Engineer: The target is a DUF2188 domain-containing protein from Verrucomicrobiota, possibly just one domain of it: MNILIENADSLEYLTEAGHWTKNPRKGKNFPATEAAFQIAKREAVGKFNIVCHIPATNQFVNLDHGKGKGLPPESAE

The starting binder is a nanobody: QVKLEESGGGSVQTGGSLRLTCAASGRVGDRNFIGWFRQAPGKEREFVSGIFFSSGFGGYADSVKGRFTISRDNAKNTVDLQMNSLKPEDTAIYYCAALSPGNMQTPDYDKDYWGQGTQVTVSS

Backbone model:
Amino acid sequence: MNILIENADSLEYLTEAGHWTKNPRKGKNFPATEAAFQIAKREAVGKFNIVCHIPATNQFVNLDHGKGKGLPPESAE
Amino acid sequence: QVKLEESGGGSVQTGGSLRLTCAASGRVGDRNFIGWFRQAPGKEREFVSGIFFSSGFGGYADSVKGRFTISRDNAKNTVDLQMNSLKPEDTAIYYCAALSPGNMQTPDYDKDYWGQGTQVTVSS
């Protein structure tokens, strides 16, 4: 699986070279969610998502930082 | 090497609840993503929910948001999926998996581990 930074408006993925691509397979794969989050904030990328790409199912999943033991339900959102 | 064992599957009526547990034996890496996947008859396997064991970052498929809750217990080496408001469409074999981010260069971090699966059946 891969951890990627996605621009939330363009739906492009940050590359190793610091460019943006529509191809998630060419996106920079981060070793941890915290590392991806820190880079996205530092690079001032505006609106971004931290995305997990799961090759086995070809799914892209937005990741949120859970509080305490796990993620809260999103029933109020 | 990691072994995963699912438990908590079974049959329930629409609107019911089940709690699945994924118990890991062996060393789970700090960066491993523990996820639940499911496969219904005649369909492809799909992601349900998962959580990074160390950081607590996690996510849900759109189809289960608001109904399922994932949680972890680092002391017990377990990940639970609380499934509420179950629908017939949730009927599937549910698999637990331990996945690693792809650019880690160690055998334990580069390997994916899958459980054997547990059946969940939701009747009308």
């Amino acid at each position: 699986m891969n951890i990627l930074i996605e621009n939330a408006d363009s739906l492009e993925y940050l590359t190793e070279a610091g460019h943006w691509t529509k191809n998630p397979r060419k996106g920079k794969n981060f070793p941890a969610t915290e590392a991806a989050f820190q880079i996205a904030k530092r690079e001032a990328v505006g609106k971004f998502n931290i995305v997990c790409h799961i090759p086995a199912t070809n799914q892209f999943v937005n990741l949120d930082h859970g509080k305490g033991k796990g993620l809260p339900p999103e029933s109020a959102e | 090497q990691v072994k995963l064992e699912e438990s908590g599957g079974g049959s329930v009526q629409t609107g019911g609840s089940l709690r699945l547990t994924c118990a890991a034996s062996g060393r789970v890496g700090d960066r491993n993503f523990i996820g639940w996947f499911r496969q219904a008859p005649g369909k492809e396997r799909e992601f349900v929910s998962g959580i990074f064991f160390s950081s607590g970052f996690g996510g849900y498929a759109d189809s289960v948001k608001g109904r399922f809750t994932i949680s972890r217990d680092n002391a017990k080496n377990t990940v639970d999926l609380q499934m509420n408001s179950l629908k017939p469409e949730d009927t599937a074999i549910y698999y637990c998996a331990a996945l690693s981010p792809g650019n880690m260069q160690t055998p334990d971090y580069d390997k994916d581990y899958w459980g054997q699966g547990t059946q969940v059946t939701v009747s009308s």

Where does it sit?

Analyst: Numbering each chain sequentially, CDR3 lies against the target's M1, I3 and N29 to P31. CDR2 meets target T33 and the L63 to G66 loop, while framework residues cover target I54, T57 and V61. Every structure and outcome here is a prediction, not a measurement.

Engineer: The first step makes G58->L, N103->H and M104->L in the binder. G58 shares a backbone hydrogen bond with target D64, N103 bonds to and packs against target N29, and M104 grazes target P31. What happens?

Analyst: It ranks far worse than the start. No reliable pose emerges, so the three mutations cannot be told apart.

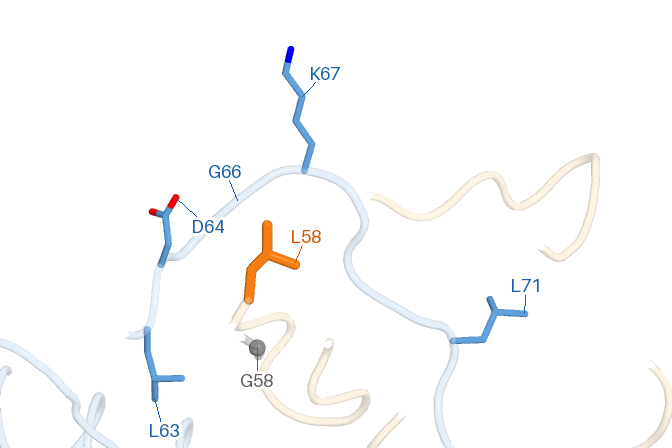
G58->L near target L63, D64 and G66, with the old side chain gray, the new one orange and target residues blue. The close-ups each come from a single predicted structure, whose polar contacts are dashed; the text follows the consensus of the predictions, so the two can differ.

Engineer: What about F52->L with G56->S? F52 rests on target M1, I3, T33 and L63, and G56 makes a backbone bond with target G66.

Analyst: The calculation disfavors the pair, and the placement becomes uncertain. Leucine may fit those four residues less well than a flat ring, though serine could also contribute.

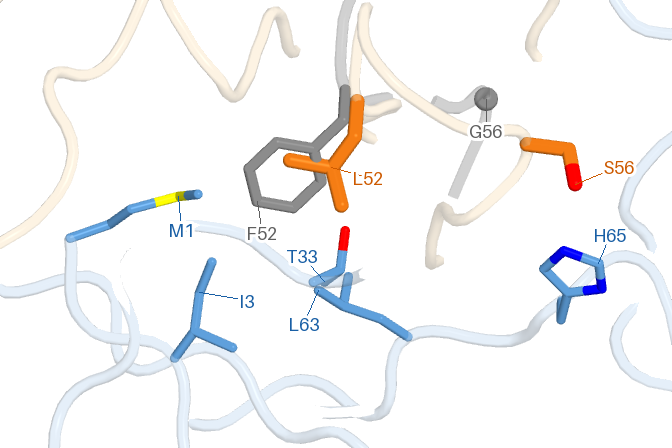
F52->L and G56->S near target M1, I3, T33, L63 and H65.

Engineer: Next are G59->I and G102->N. G59 brushes target V61, N62, L63 and L71, while G102 bonds to target M1, backbone to backbone.

Analyst: These are predicted to impair binding severely, with no dependable pose. Isoleucine might crowd a spot where glycine lies close to the target.

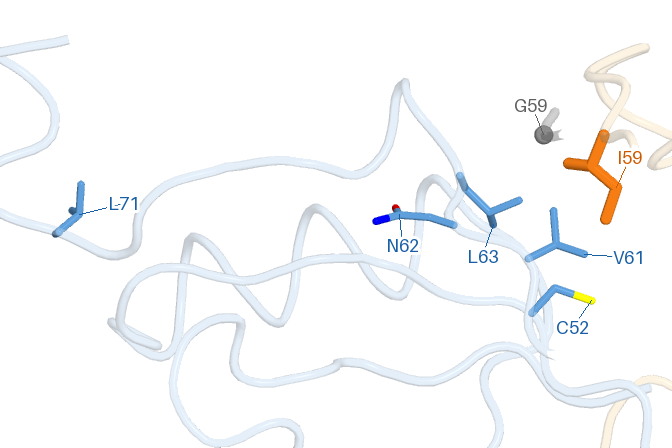
G59->I beside target V61, N62, L63 and L71.

Engineer: And R31->I, F33->I and S100->W? R31 skims target P31 and A32, F33 packs against target M1, and S100 has a backbone bond to it.

Analyst: The variant ranks much worse and has no clear position. Reshaping two neighbors of target M1 together may spoil its fit.

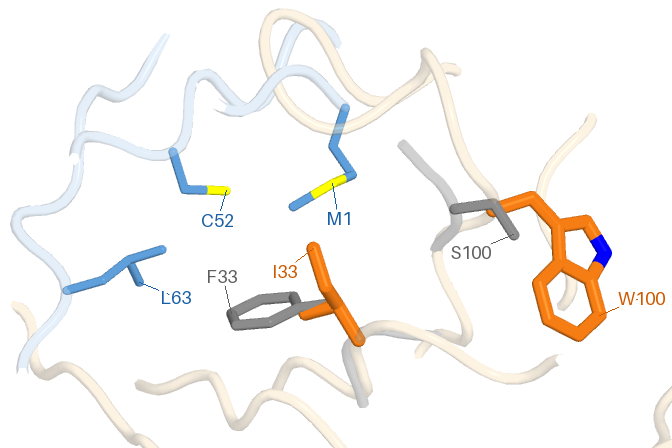
F33->I and S100->W overlaid on the earlier pose, near target M1, C52 and L63.

Engineer: How do G58->T and P101->I fare? G58 has its backbone bond to target D64, and P101 lies against target I3 and P31.

Analyst: The calculation favors them, making this the running best. Both new residues keep the same partners, so the contacts don't explain the gain. Isoleucine may fill that hydrophobic patch more fully, but neither mutation is tested alone.

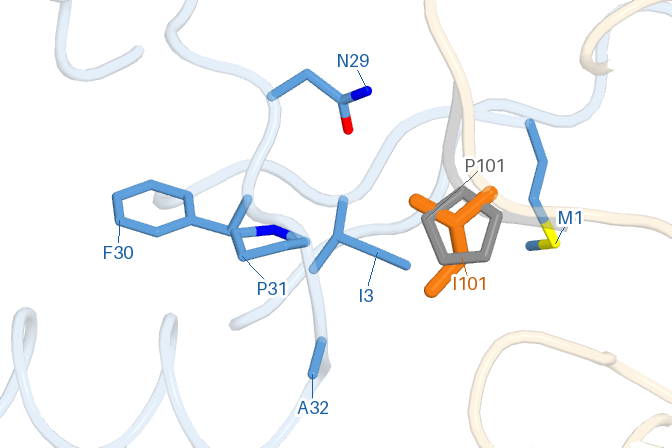
P101->I among target M1, I3 and N29 to A32.

Engineer: Building on that, take F52->L, S55->T and Y109->F. F52 sits on target M1, I3, T33 and L63, S55 hydrogen-bonds to target T33, and Y109 has no lasting contact.

Analyst: This ranks far worse, without a trustworthy pose. F52->L now appears in two setbacks, which casts suspicion on losing the ring.

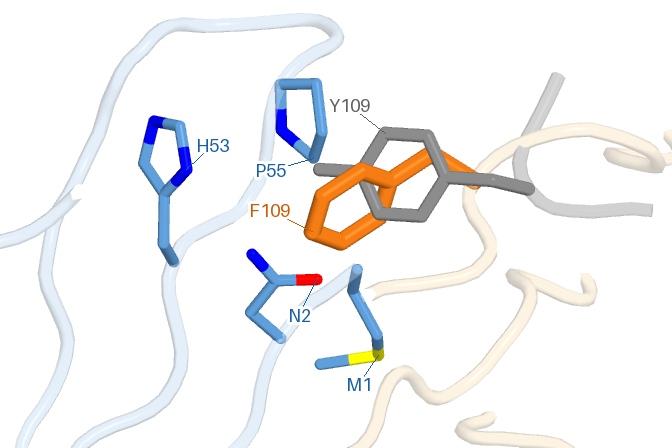
Y109->F overlaid on the earlier pose, near target M1, N2, H53 and P55.

Engineer: Now F33->M, G56->D and S100->R. F33 and S100 meet target M1, through packing and a backbone bond respectively, and G56 here only grazes target D64.

Analyst: The trio is predicted to improve binding and becomes the running best. The pose shifts, with M33 and R100 keeping those links to target M1. D56 hydrogen-bonds to target H65, and both packs against target G66 and bonds to its backbone. Binder I101 also reaches target M1 and A32. A firmer hold on both regions probably helps, though the credit is shared.

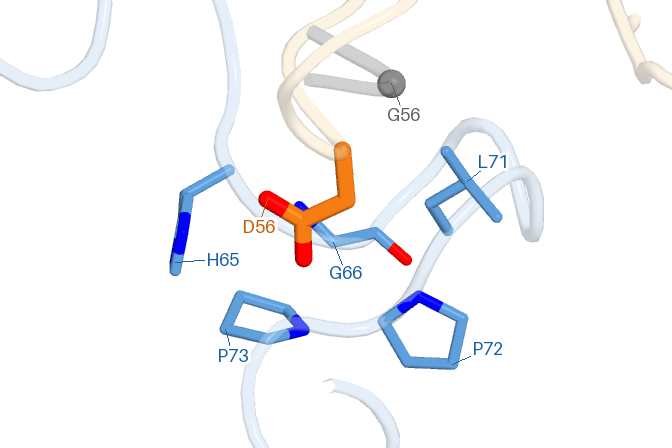
G56->D beside target H65, G66 and L71 to P73.

Engineer: From there, what of D56->N, F57->D and I101->P? D56 holds target H65 and G66. F57 covers target T33, F37 and L63 to H65, and I101 covers target M1, I3, P31 and A32.

Analyst: They are strongly disfavored, and the docking is unresolved. Replacing the ring with a carboxylate next to target D64 plausibly costs packing and adds repulsion.

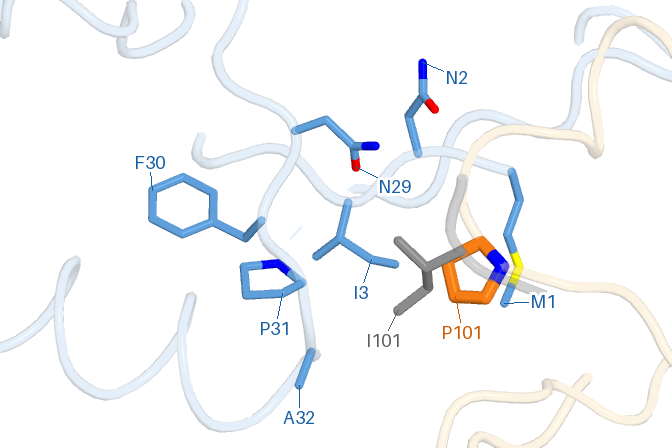
I101->P overlaid on the earlier pose, near target M1 to I3 and N29 to A32.

Engineer: Consider S55->D and F57->L. S55 bonds to target T33, and F57 spans target T33, F37 and L63 to H65.

Analyst: The result ranks far worse. In a shifted pose, D55 still bonds to target T33 but puts a negative charge near target E34, while L57 no longer touches target F37. Repulsion and lost aromatic packing are both plausible causes.

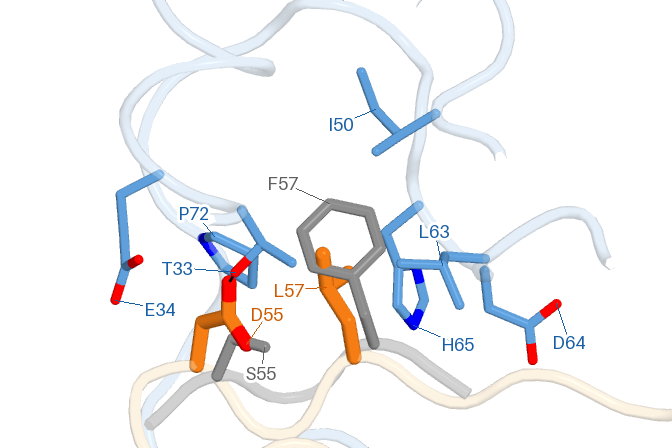
F57->L and S55->D near target T33, E34 and L63 to H65.

Engineer: What do F52->T, F53->V and R100->Y do? F52 packs against target M1, I3, T33 and L63, F53 has no steady partner, and R100 bonds to target M1's backbone.

Analyst: Predicted binding is badly impaired, and no convincing complex forms. Small, polar threonine probably cannot replace the ring's hydrophobic surface.

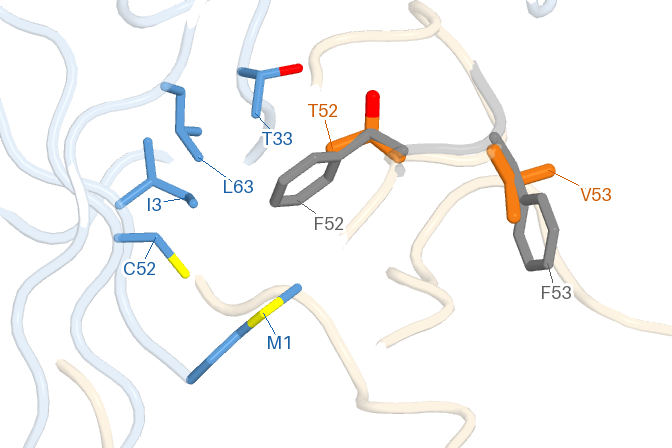
F52->T and F53->V overlaid on the earlier pose, near target M1, I3, T33 and L63.

Engineer: And F52->H with F57->N? Both old rings touch target T33 and L63, among other partners.

Analyst: The calculation heavily disfavors this and leaves the pose in doubt. Two polar replacements likely suit the partly hydrophobic surface poorly.

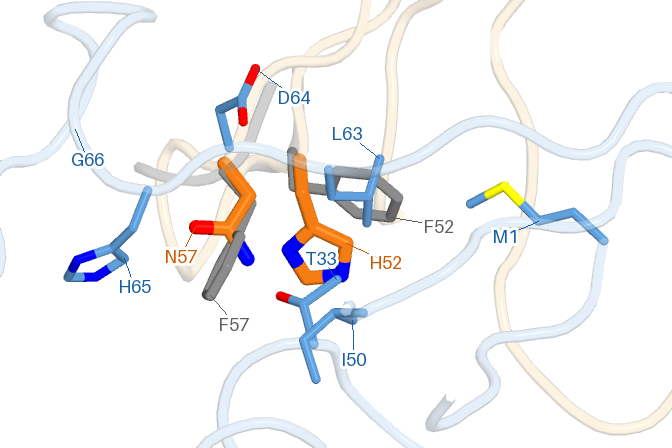
F57->N and F52->H overlaid on the earlier pose, near target M1, T33 and L63 to G66.

Engineer: This step pairs T58->R with L99->W. T58 has the backbone bond to target D64, and L99 leans on target M1.

Analyst: It ranks much worse, with no settled placement. Both side chains grow considerably, so crowding is possible.

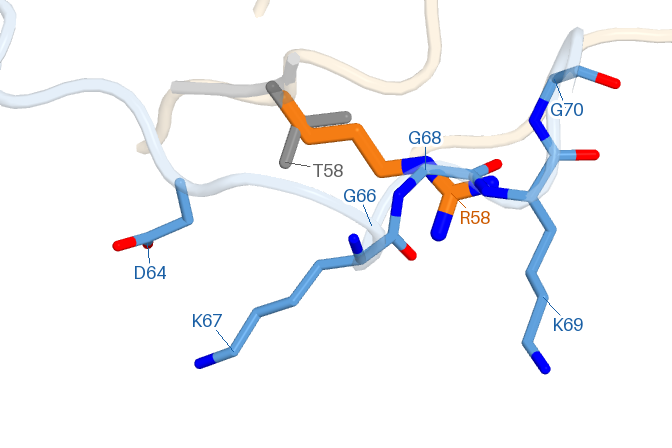
T58->R overlaid on the earlier pose, near target D64 and G66 to G70.

Engineer: How about R100->G and I101->P? R100 bonds to target M1's backbone, and I101 contacts target M1, I3, P31 and A32.

Analyst: A large impairment of binding is predicted, and the pose is unreliable. Glycine may loosen CDR3, while proline may give up isoleucine's reach.

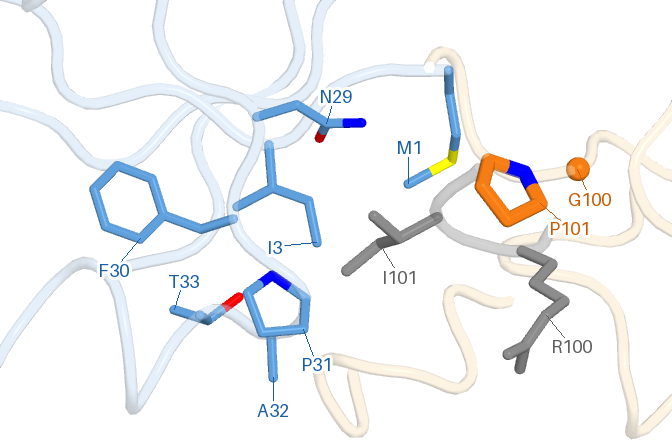
I101->P and R100->G near target M1, I3 and N29 to T33.

Engineer: Next come F53->Y, L99->I and R100->T. F53 makes no consistent contact, L99 packs against target M1, and R100 bonds to its backbone.

Analyst: These rank worse. Y53 still has no steady partner and both links to target M1 survive, but binder I101 loses target A32. Two beta-branched residues may nudge the loop.

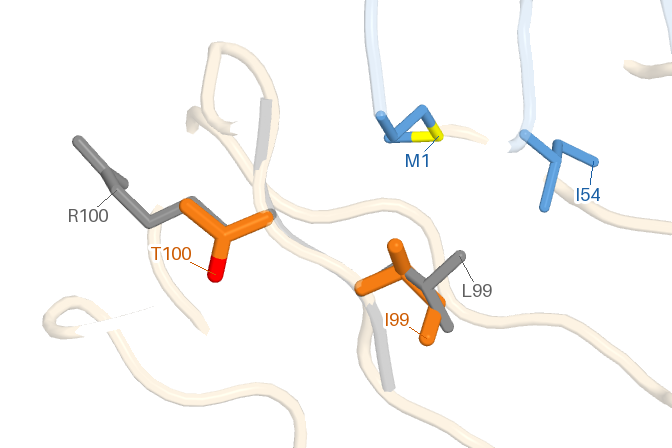
L99->I and R100->T near target M1 and I54.

Engineer: What about F57->I and G102->E? F57 lies across target T33, F37 and L63 to H65, and G102 has a backbone bond to target M1.

Analyst: They are sharply disfavored, with no credible pose. Isoleucine may not match the ring's breadth, although glutamate's part is unknown.

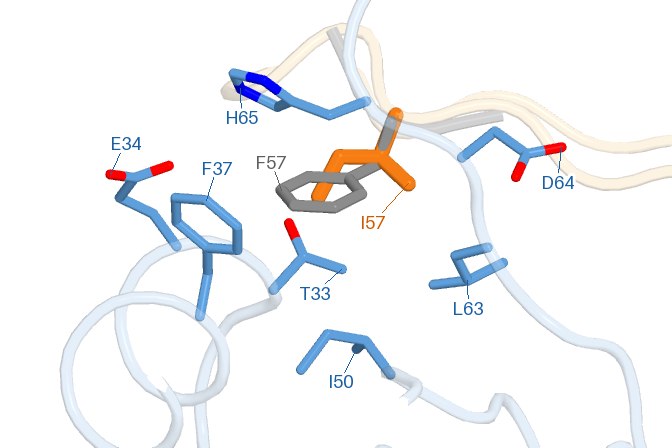
F57->I overlaid on the earlier pose, near target T33, F37 and L63 to H65.

Engineer: Then G102->Q and N103->T? G102 bonds to target M1's backbone, and N103 by now has no stable contact.

Analyst: The variant ranks about the same, so the running best stays. Q102 keeps that bond and adds hydrogen bonds to target N2 and N29, while T103 stays unengaged. There is evidently room for a side chain at 102, but the new bonds may merely replace bonds to water.

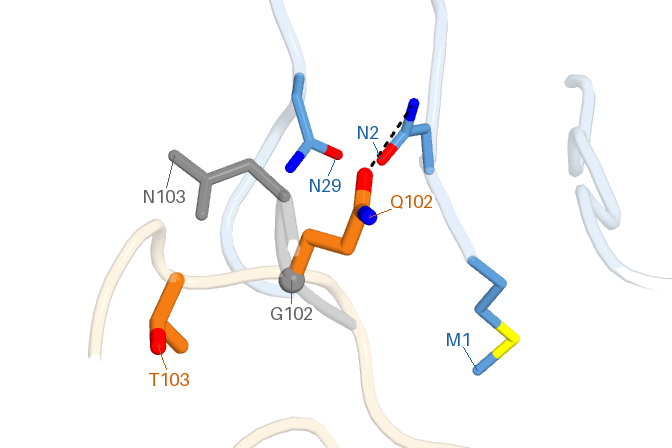
G102->Q and N103->T near target M1, N2 and N29.

Engineer: Take M33->L, F52->W and G59->N. M33 touches target M1, F52 packs against target M1, I3, T33 and L63, and G59 skims target V61 to L63.

Analyst: This is predicted to impair binding greatly, and the binder finds no firm position. Added bulk at 52 or 59 may push the surfaces apart.

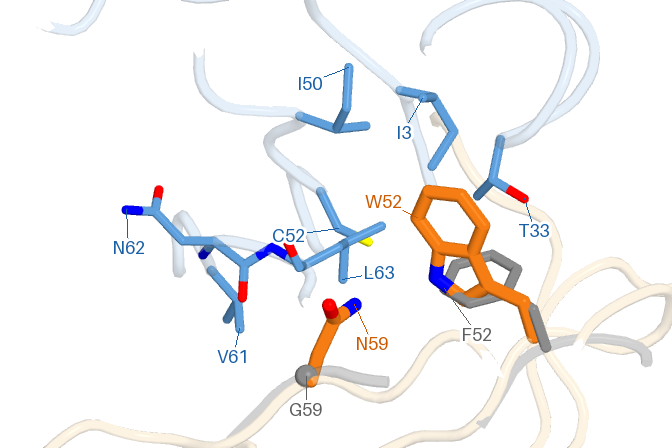
F52->W and G59->N overlaid on the earlier pose, near target I3, T33 and V61 to L63.

Engineer: And M33->P with F53->P? M33 rests on target M1, while F53 has no regular partner.

Analyst: The pair ranks far worse, lacking a well-defined pose. Proline restricts the backbone and cannot donate a hydrogen bond, so it may distort CDR1 or CDR2.

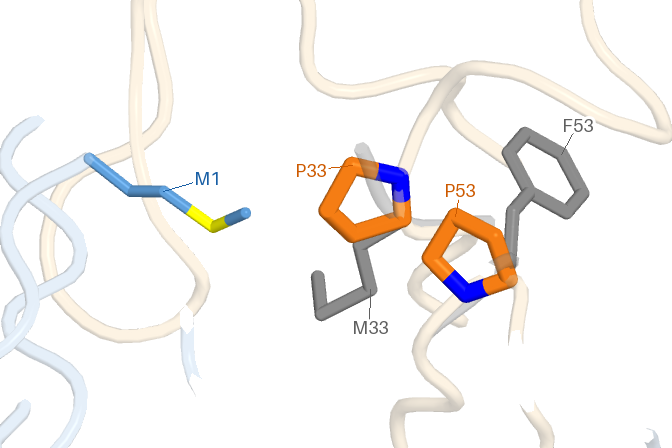
F53->P and M33->P overlaid on the earlier pose, near target M1.

Engineer: Which design comes out best overall?

Analyst: The one carrying F33->M, G56->D, G58->T, S100->R and P101->I. It ranks far better than the start, with moderate confidence in its predicted interface. Its sequence is: QVKLEESGGGSVQTGGSLRLTCAASGRVGDRNMIGWFRQAPGKEREFVSGIFFSSDFTGYADSVKGRFTISRDNAKNTVDLQMNSLKPEDTAIYYCAALRIGNMQTPDYDKDYWGQGTQVTVSS

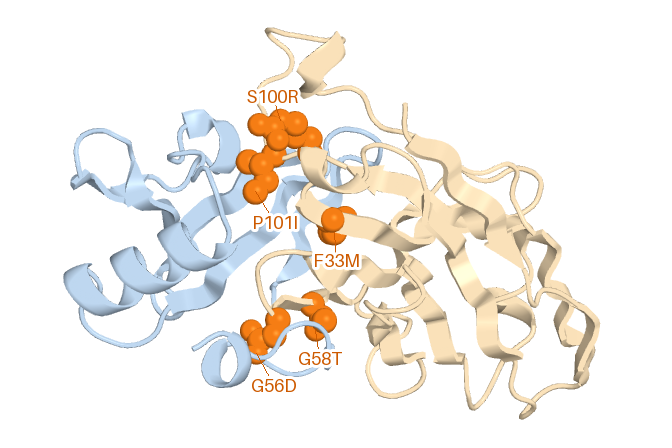
The final complex, with the target pale blue, the binder pale orange and side chains that differ from the start as orange spheres.

Engineer: What does this target want from a binder?

Analyst: The predictions favor surrounding target M1 with the binder's hydrophobic M33, F52, L99 and I101, backed by backbone bonds from positions 100 and 102. They favor phenylalanine at binder 52 and 57, around target T33 and L63, since every variant replacing either ranks worse. Along target D64 to G66, they favor a hydrogen-bonding aspartate at binder 56 and a compact threonine at 58. Binder S55 bonds to target T33, and framework F37 and F47, never varied, cover target I54.

The calculation disfavors variants with negative charge at binder 55 or 57, large side chains at 58, a side chain at 59, or proline at 33, 53 or 101. Every step combines mutations, so each preference is an inference.